A binder for this site had to cover exposed leucine and phenylalanine side chains while also accommodating the glutamine amides and backbone groups among them, which are costly to bury without a hydrogen-bond partner. The target was a PEPxxWA-CTERM sorting domain-containing protein from Sphingomonadales, possibly only one domain of it, and the binder was a helical minibinder of 74 residues. All structures and binding outcomes here were computational predictions, and none was measured experimentally.

Target sequence: MRILLMGLVALTTTAASPASAALLMFDFTGRGLGGPVAATFQLDSNPVPDMTNDPGFGIQQIFFNNVPGVFNGNAETATTIAFGKGLAAQFQILGTSAGFAQFGGDEVFSGTLDKPIFRAGTYNFTGLFSSGTLTISEVDVAAAVPEPASWLTMILGFGLVGVAVRRRVAAPAVGFAA

Starting binder: SSVLDEMFDVVKEHPELKPYADVVEERAKKHPEKKKELEEFAKEHLDIIKELVKDEENLSQVANILFVLENILQ

In silico complex, binder last:
Amino acid sequence: MRILLMGLVALTTTAASPASAALLMFDFTGRGLGGPVAATFQLDSNPVPDMTNDPGFGIQQIFFNNVPGVFNGNAETATTIAFGKGLAAQFQILGTSAGFAQFGGDEVFSGTLDKPIFRAGTYNFTGLFSSGTLTISEVDVAAAVPEPASWLTMILGFGLVGVAVRRRVAAPAVGFAA
Amino acid sequence: SSVLDEMFDVVKEHPELKPYADVVEERAKKHPEKKKELEEFAKEHLDIIKELVKDEENLSQVANILFVLENILQ
């Protein structure tokens, strides 16, 4: 009896993982030095970054390479999406038709560089040379997956965007693949 | 041709960063009270910045140099 009751215990702490990855939609609208910047793309809530950077000096970053999305109305793949803490720019977009853009403001991720966490919410950026708002929301995959097979296909598609090239992240701090 | 000037020239080897480097450099000229801090930062990091600019993959990391300078100049 007892066990069941509070089996409370072990069961609830091991089986129910609220830290399970969820697919998130990132929706950014703002302005950089080159004009308007609009971006939408998807990442897992508990992703594995393709690379991290912590050289000291208050610079901490996580990087996601080859991120598909819509950038200034163009469906394309960003070379890099980066998020920073401390002295690093909090949000950077590289290699799209929107050009290079970086934004300082709210920190977008929590956790560690190796195990970052994104949460749904609104993040504001107000820098000297650029500004904008990033809205993060959960993607409703349950409504789009009425059957297990469809669900697996969808998760694989979005999941691969979030975790591709995990090997580069495992490289050391000097780990230019080159 | 100070170490700070050299740092801005090196960062501009990434053409996408030139607009940001230019506005940061212009602001630095208008804030001579910050020159010592900017020169100390440049002296400390110029060698690593030169290494970073050799690879387009490092554009984001080089951009953070400009962001640090922006924060010093705010």

In the starting model, the binder's helix 2 lay against target Leu33, Phe100, Leu128 and Phe129, and helix 3 reached target Phe57. Helix 4 crossed the strands bearing target Gln61, Gln92 and Leu94 and continued over the loop from Leu87 to Ala89. A script chose the binder mutations, and each round was compared with the parent, the best design up to that point.

Carrying Leu17Ile/Asn71Tyr/Gln74Trp, the binder of round 1 was predicted to bind worse than the parent. Binder Leu17 in helix 2 had rested on target Phe100 and Gln74, just beyond helix 4, on target Leu128, while Asn71 had no consistent partner. The variant could not be placed reliably, so its contacts offered no explanation, and the parent was retained.

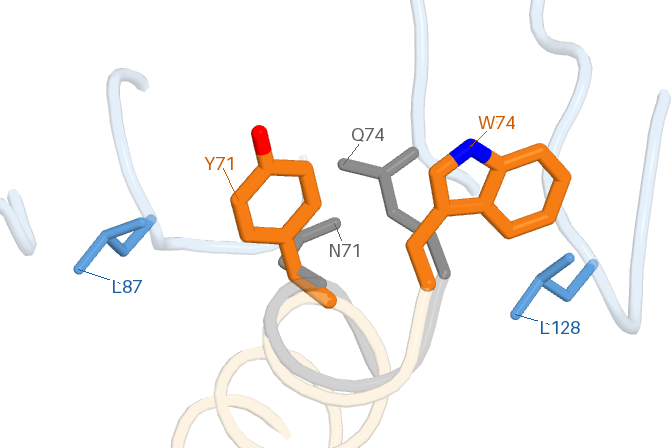
Asn71Tyr and Gln74Trp, laid onto the parent's pose near target Leu87 and Leu128, with old side chains in gray, new ones in orange and target residues in blue. In every panel, a dashed line is a polar contact in that particular model; the text counts only contacts that most of the models share.

With Arg27Gln/Glu44Asp/Leu52Val in place in round 2, predicted binding was about the same. Binder Gln27 in helix 2 met target Leu128 and Phe129 as arginine had, suggesting that this nonpolar patch did not need the charge. Binder positions 44 and 52 in helix 3 made no lasting target contact before or after, and Ser60 lost touch with target Leu94. The parent stayed.

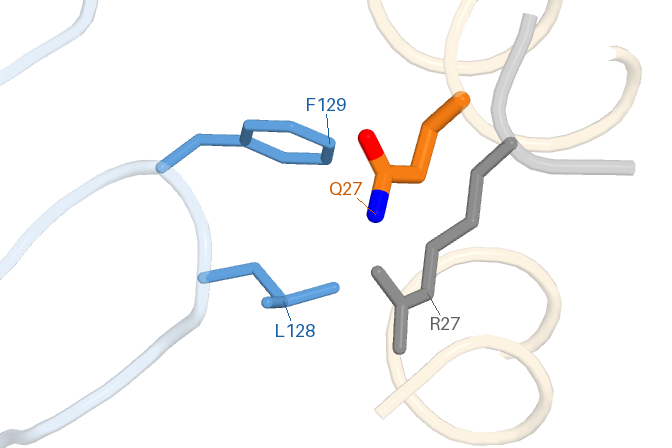
Arg27Gln beside target Leu128 and Phe129.

In round 3, the Ser60Leu variant's predicted affinity rose above the parent's. Binder Ser60 in helix 4 had hydrogen-bonded to target Gln61 and Gln92 and touched Phe63 and Leu94. Leucine gave up the side-chain hydrogen bonds but kept a backbone bond to target Gln92, and it packed against Phe63, Thr80, Gln92, Leu94 and Phe100. Binder Asn64 also lost its bond to target Gln92. Burying more nonpolar surface apparently outweighed these polar losses, and this single mutation was carried forward.

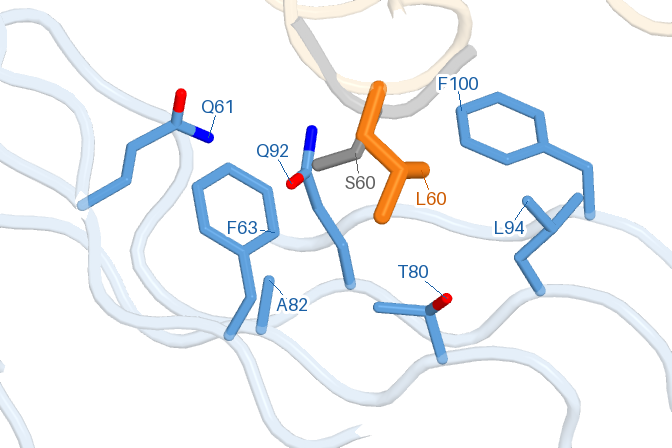
Ser60Leu among target Gln61, Phe63, Thr80, Ala82, Gln92, Leu94 and Phe100.

Arg27Thr/Gln61Lys, in round 4, was expected to strengthen the complex. Binder Gln61 in helix 4 had touched only target Asn53, whereas lysine also reached Met51 and Phe63, probably because its long methylene chain could lie along nonpolar groups. Binder Thr27 kept target Phe129 but let go of Leu128. The broader contact at position 61 was a plausible cause, although neither mutation was tested alone. Both entered the parent.

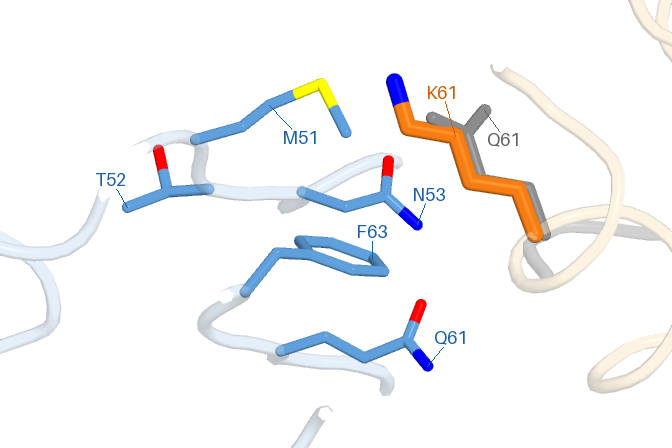
Gln61Lys near target Met51, Thr52, Asn53, Gln61 and Phe63.

For His45Arg/Phe67Asn, round 5 returned a predicted gain. Binder position 45 in helix 3 lay against target Phe57 with either side chain. In helix 4, binder Phe67 had covered target Leu87, Ala88, Ala89 and Gly104; the smaller asparagine touched Ala89 and hydrogen-bonded to the backbone of Leu87. An amide may have suited the exposed loop backbone better than a ring, though arginine could also have contributed. Both were kept.

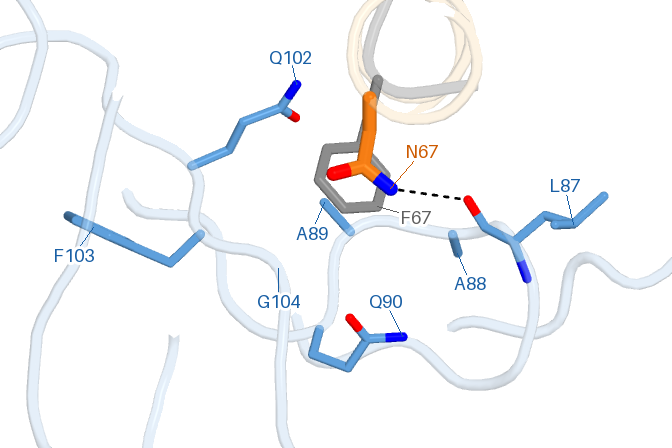
Phe67Asn near target Leu87, Ala88, Ala89, Gln90, Gln102, Phe103 and Gly104.

Carrying Pro19Leu/Val23Ala/Asn64Ser, the binder of round 6 was predicted to bind better than the parent. In helix 2, binder Leu19 settled onto target Leu33, which proline had only grazed, and Ala23 retained valine's contacts with Leu33 and Phe129. Binder Ser64 in helix 4 matched asparagine in this parent's model, hydrogen-bonding to target Gln61, Gln92 and the Ala89 backbone.

Binder Asn67 also gained packing and a hydrogen bond at target Ala88, and Val68 reached target Ile59. Binder Thr27, Leu59 and Glu70 lost contacts with target Phe129, Phe100 and the Phe129 backbone, respectively. Replacing a helical proline and shortening two side chains may have improved the fit, and all three mutations were adopted.

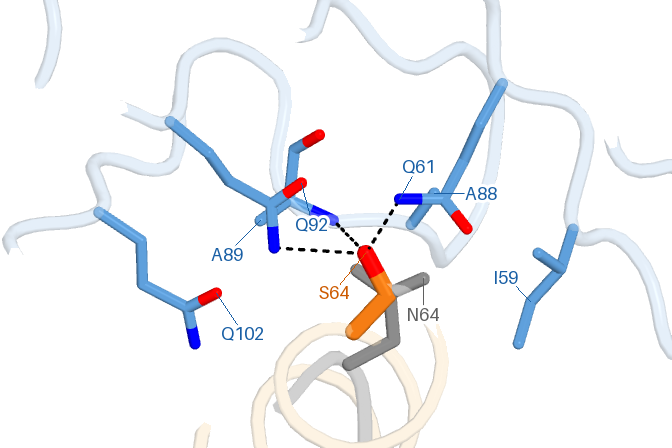
Asn64Ser among target Ile59, Gln61, Ala88, Ala89, Gln92 and Gln102.

With Ala63His/Ser64Thr/Glu70Trp in place in round 7, predicted binding was far worse, and no dependable pose emerged. In the parent's helix 4, Ala63 had sat against target Phe100 with its backbone bonded to Gln102, Ser64 had bridged target Gln61 and Gln92, and Glu70 had hydrogen-bonded to the target Leu128 backbone. Every replacement was larger, so crowding was a reasonable but unconfirmed explanation. The variant was dropped.

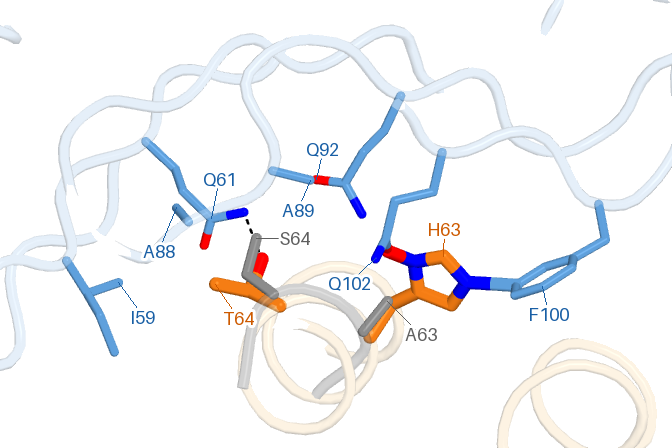
Ser64Thr and Ala63His near target Ile59, Gln61, Ala88, Ala89, Gln92, Phe100 and Gln102.

In round 8, the Leu17Met/Leu19Tyr/Leu73Ile variant's computed affinity fell below the parent's. Binder Met17 and Tyr19 preserved the helix 2 contacts with target Phe100 and Leu33, and Ile73 in helix 4 engaged target Leu128 more than leucine had. Binder Asn67, however, lost its packing and hydrogen bond at target Ala88. The mutated positions themselves did not explain the decline, and the parent was retained.

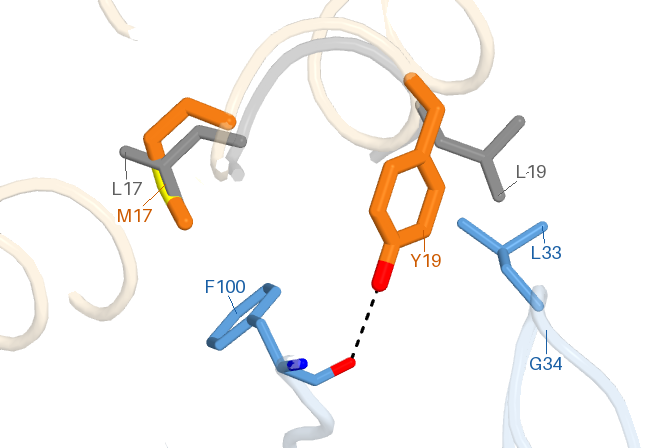
Leu19Tyr and Leu17Met beside target Leu33, Gly34 and Phe100.

Ile65Gln/Asn67Phe/Leu73Lys, in round 9, was expected to weaken the complex greatly, and no reliable pose was found. Binder Asn67 had hydrogen-bonded to the backbone of target Leu87 and Ala88, which phenylalanine's side chain could not do. Earlier designs had nevertheless bound with Phe67 in the models, so the reversal alone might not account for the result. Binder Ile65 and Leu73 had only brushed target Ile59 and Leu128, but making them polar may have disturbed the packing of helix 4. None was kept.

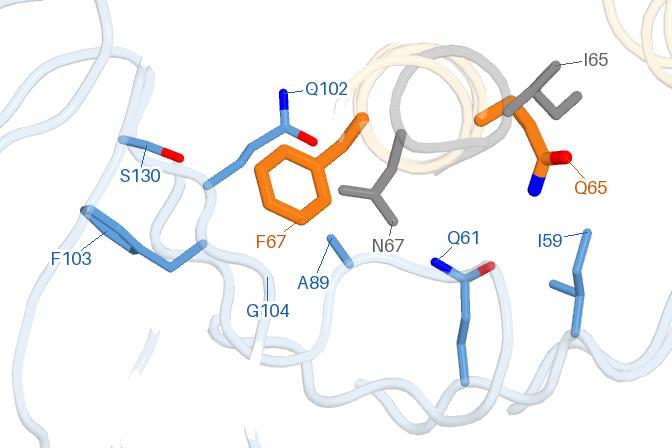
Asn67Phe and Ile65Gln near target Ile59, Gln61, Ala89, Gln102, Phe103, Gly104 and Ser130.

For Glu16Pro/Ile48Leu/Glu57Lys, round 10 returned a predicted gain. Binder Glu16 in helix 2 had skirted target Phe100, whereas proline rested on Leu94. Binder Leu48 in helix 3 reached target Phe57, which isoleucine had not steadily done, and binder position 57 remained marginal to target Met51. Binder Leu59 lost its packing on target Leu94, and Asn67 lost its interactions with Ala88. The new nonpolar contacts may have outweighed these losses, and all three mutations were carried forward.

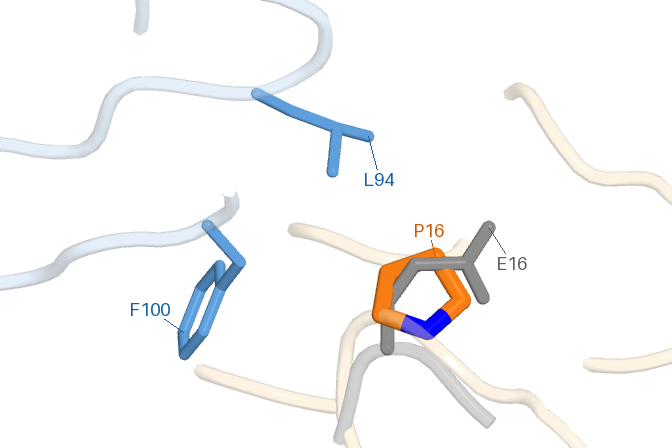
Glu16Pro beside target Leu94 and Phe100.

Carrying Leu59Ala/Leu60Met/Ala63Gly, all in helix 4, the binder of round 11 was predicted to bind worse than the parent. Binder Met60 spread further across the target's strands, adding Phe63, Ile81, Ala82, Ile93 and a backbone bond to Gln61, but left Phe100. Binder Gly63 and Tyr20 also lost their packing on target Phe100, and Ser64 lost its bond to Gln92. Position 59 stayed peripheral, while binder Pro16, Thr27 and Ser64 picked up target Phe100, Phe129 and Ile59, respectively. Poorer overall coverage of Phe100, or glycine's low helix propensity, may have offset the added contacts. The parent stayed.

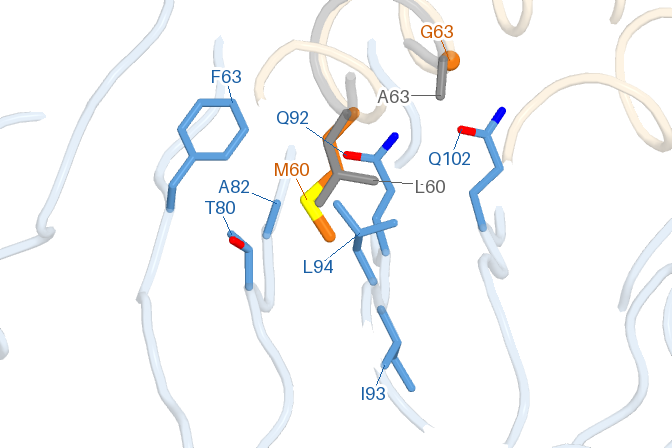
Leu60Met and Ala63Gly among target Phe63, Thr80, Ala82, Gln92, Ile93, Leu94 and Gln102.

With Tyr20Asp/Val24Ile/Leu60Glu in place in round 12, predicted binding was far worse, with no trustworthy pose. Binder Tyr20 in helix 2 had covered target Leu33, Phe100 and Phe129 and hydrogen-bonded to Gln102. Binder Val24 had touched target Phe129, and Leu60 had occupied the patch around target Leu94. Placing two carboxylates against largely nonpolar surface probably imposed a heavy desolvation cost, although the individual effects were not separated. The variant was discarded.

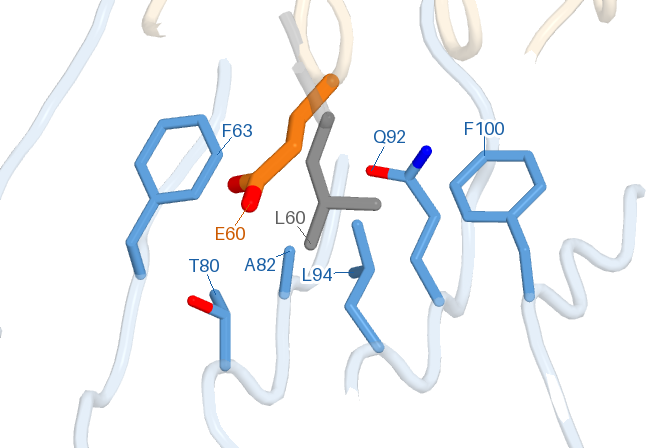
Leu60Glu near target Phe63, Thr80, Ala82, Gln92, Leu94 and Phe100.

In round 13, the Tyr20Phe/Leu73Phe variant's predicted affinity sank below the parent's. Binder Phe20 kept tyrosine's packing partners but, lacking the hydroxyl, lost the hydrogen bond to target Gln102. Binder Phe73 made fuller contact with target Leu128, while Arg45 left target Phe57. The missing hydrogen bond was a plausible cause, though not an isolated one, and the parent was retained.

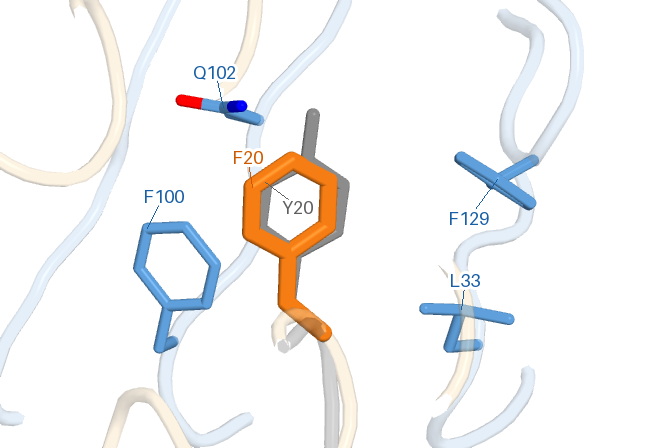
Tyr20Phe among target Leu33, Phe100, Gln102 and Phe129.

Leu17Asp/Leu19Val/Leu48Trp, in round 14, was expected to weaken the complex severely. The three binder leucines had packed against target Phe100, Leu33 and Phe57, respectively, and the variant could not be positioned with confidence. A charge beside Phe100, a shorter reach toward Leu33 or excess bulk at Phe57 could each have contributed. None was adopted.

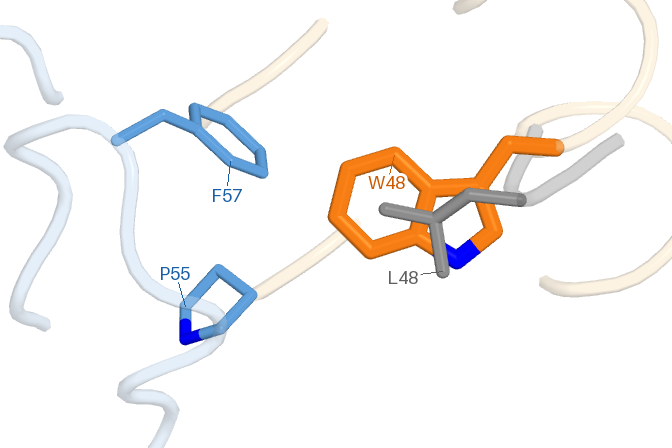
Leu48Trp, laid onto the parent's pose near target Pro55 and Phe57.

For Leu19Met/Thr27Asp, round 15 returned an essentially unchanged binding prediction. Binder Met19 lay on target Leu33 as leucine had, and Asp27 touched target Phe129, which threonine had only grazed. Binder Val68 lost contact with target Leu87. Both helix 2 positions appeared to tolerate these replacements, and the parent stayed.

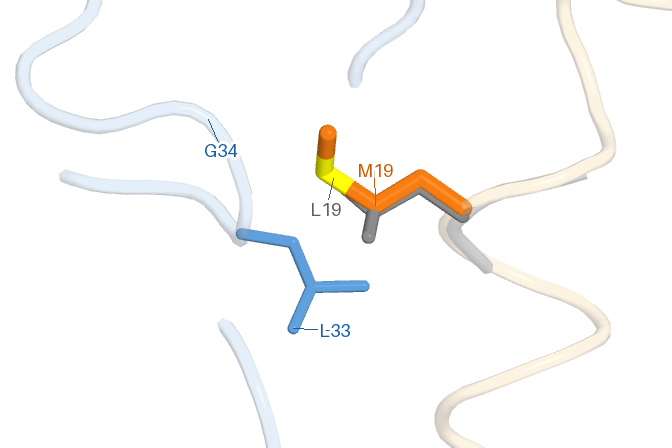
Leu19Met beside target Leu33 and Gly34.

The best design overall was that of round 10, which combined the mutations of rounds 3, 4, 5, 6 and 10. It had a confidently modelled interface and was predicted to bind far better than the starting binder.

Final binder: SSVLDEMFDVVKEHPPLKLYADAVEETAKKHPEKKKELEEFAKERLDLIKELVKDEKNLLKVASILNVLENILQ

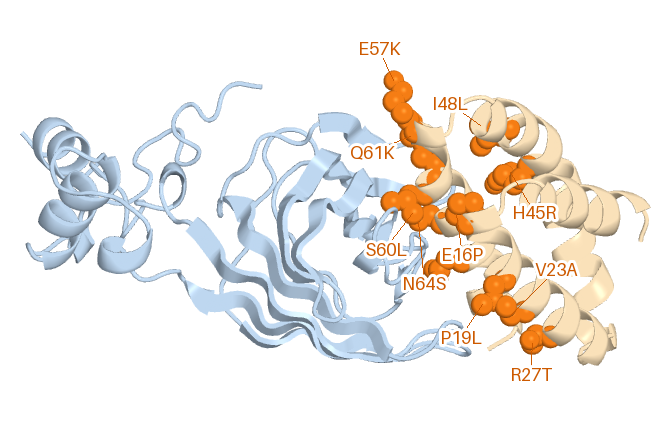
The final complex, with the target in pale blue, the binder in pale orange and side chains that differ from the start as orange spheres.

The predictions favored nonpolar coverage of the target's hydrophobic patches, most clearly by leucine at binder position 60 against target Leu94 and Phe100, the only mutation tested alone. They also favored binder Tyr20, whose ring covered the patch around target Phe100 and whose hydroxyl could pair with Gln102, supported by Leu17 and a small Ala63. The preferred combinations placed binder Pro16 on target Leu94, Leu19 or Met19 on Leu33, Ala23 and Val24 on Phe129, Arg45 and Leu48 on Phe57, and the long chain of Lys61 along Met51 and Phe63.

Where the target offered polar groups, the models favored compact partners, with binder Ser64 at target Gln61 and Gln92 and Asn67 at the Leu87 backbone, while Glu70 reached the Leu128 backbone. Binder position 27 was permissive. The predictions disfavored combinations that put carboxylates at binder positions 17, 20 or 60, added bulk at 63, 64 and 70, or removed the Tyr20 hydroxyl, and enlarging the contact with target Leu128 through position 73 brought no evident benefit.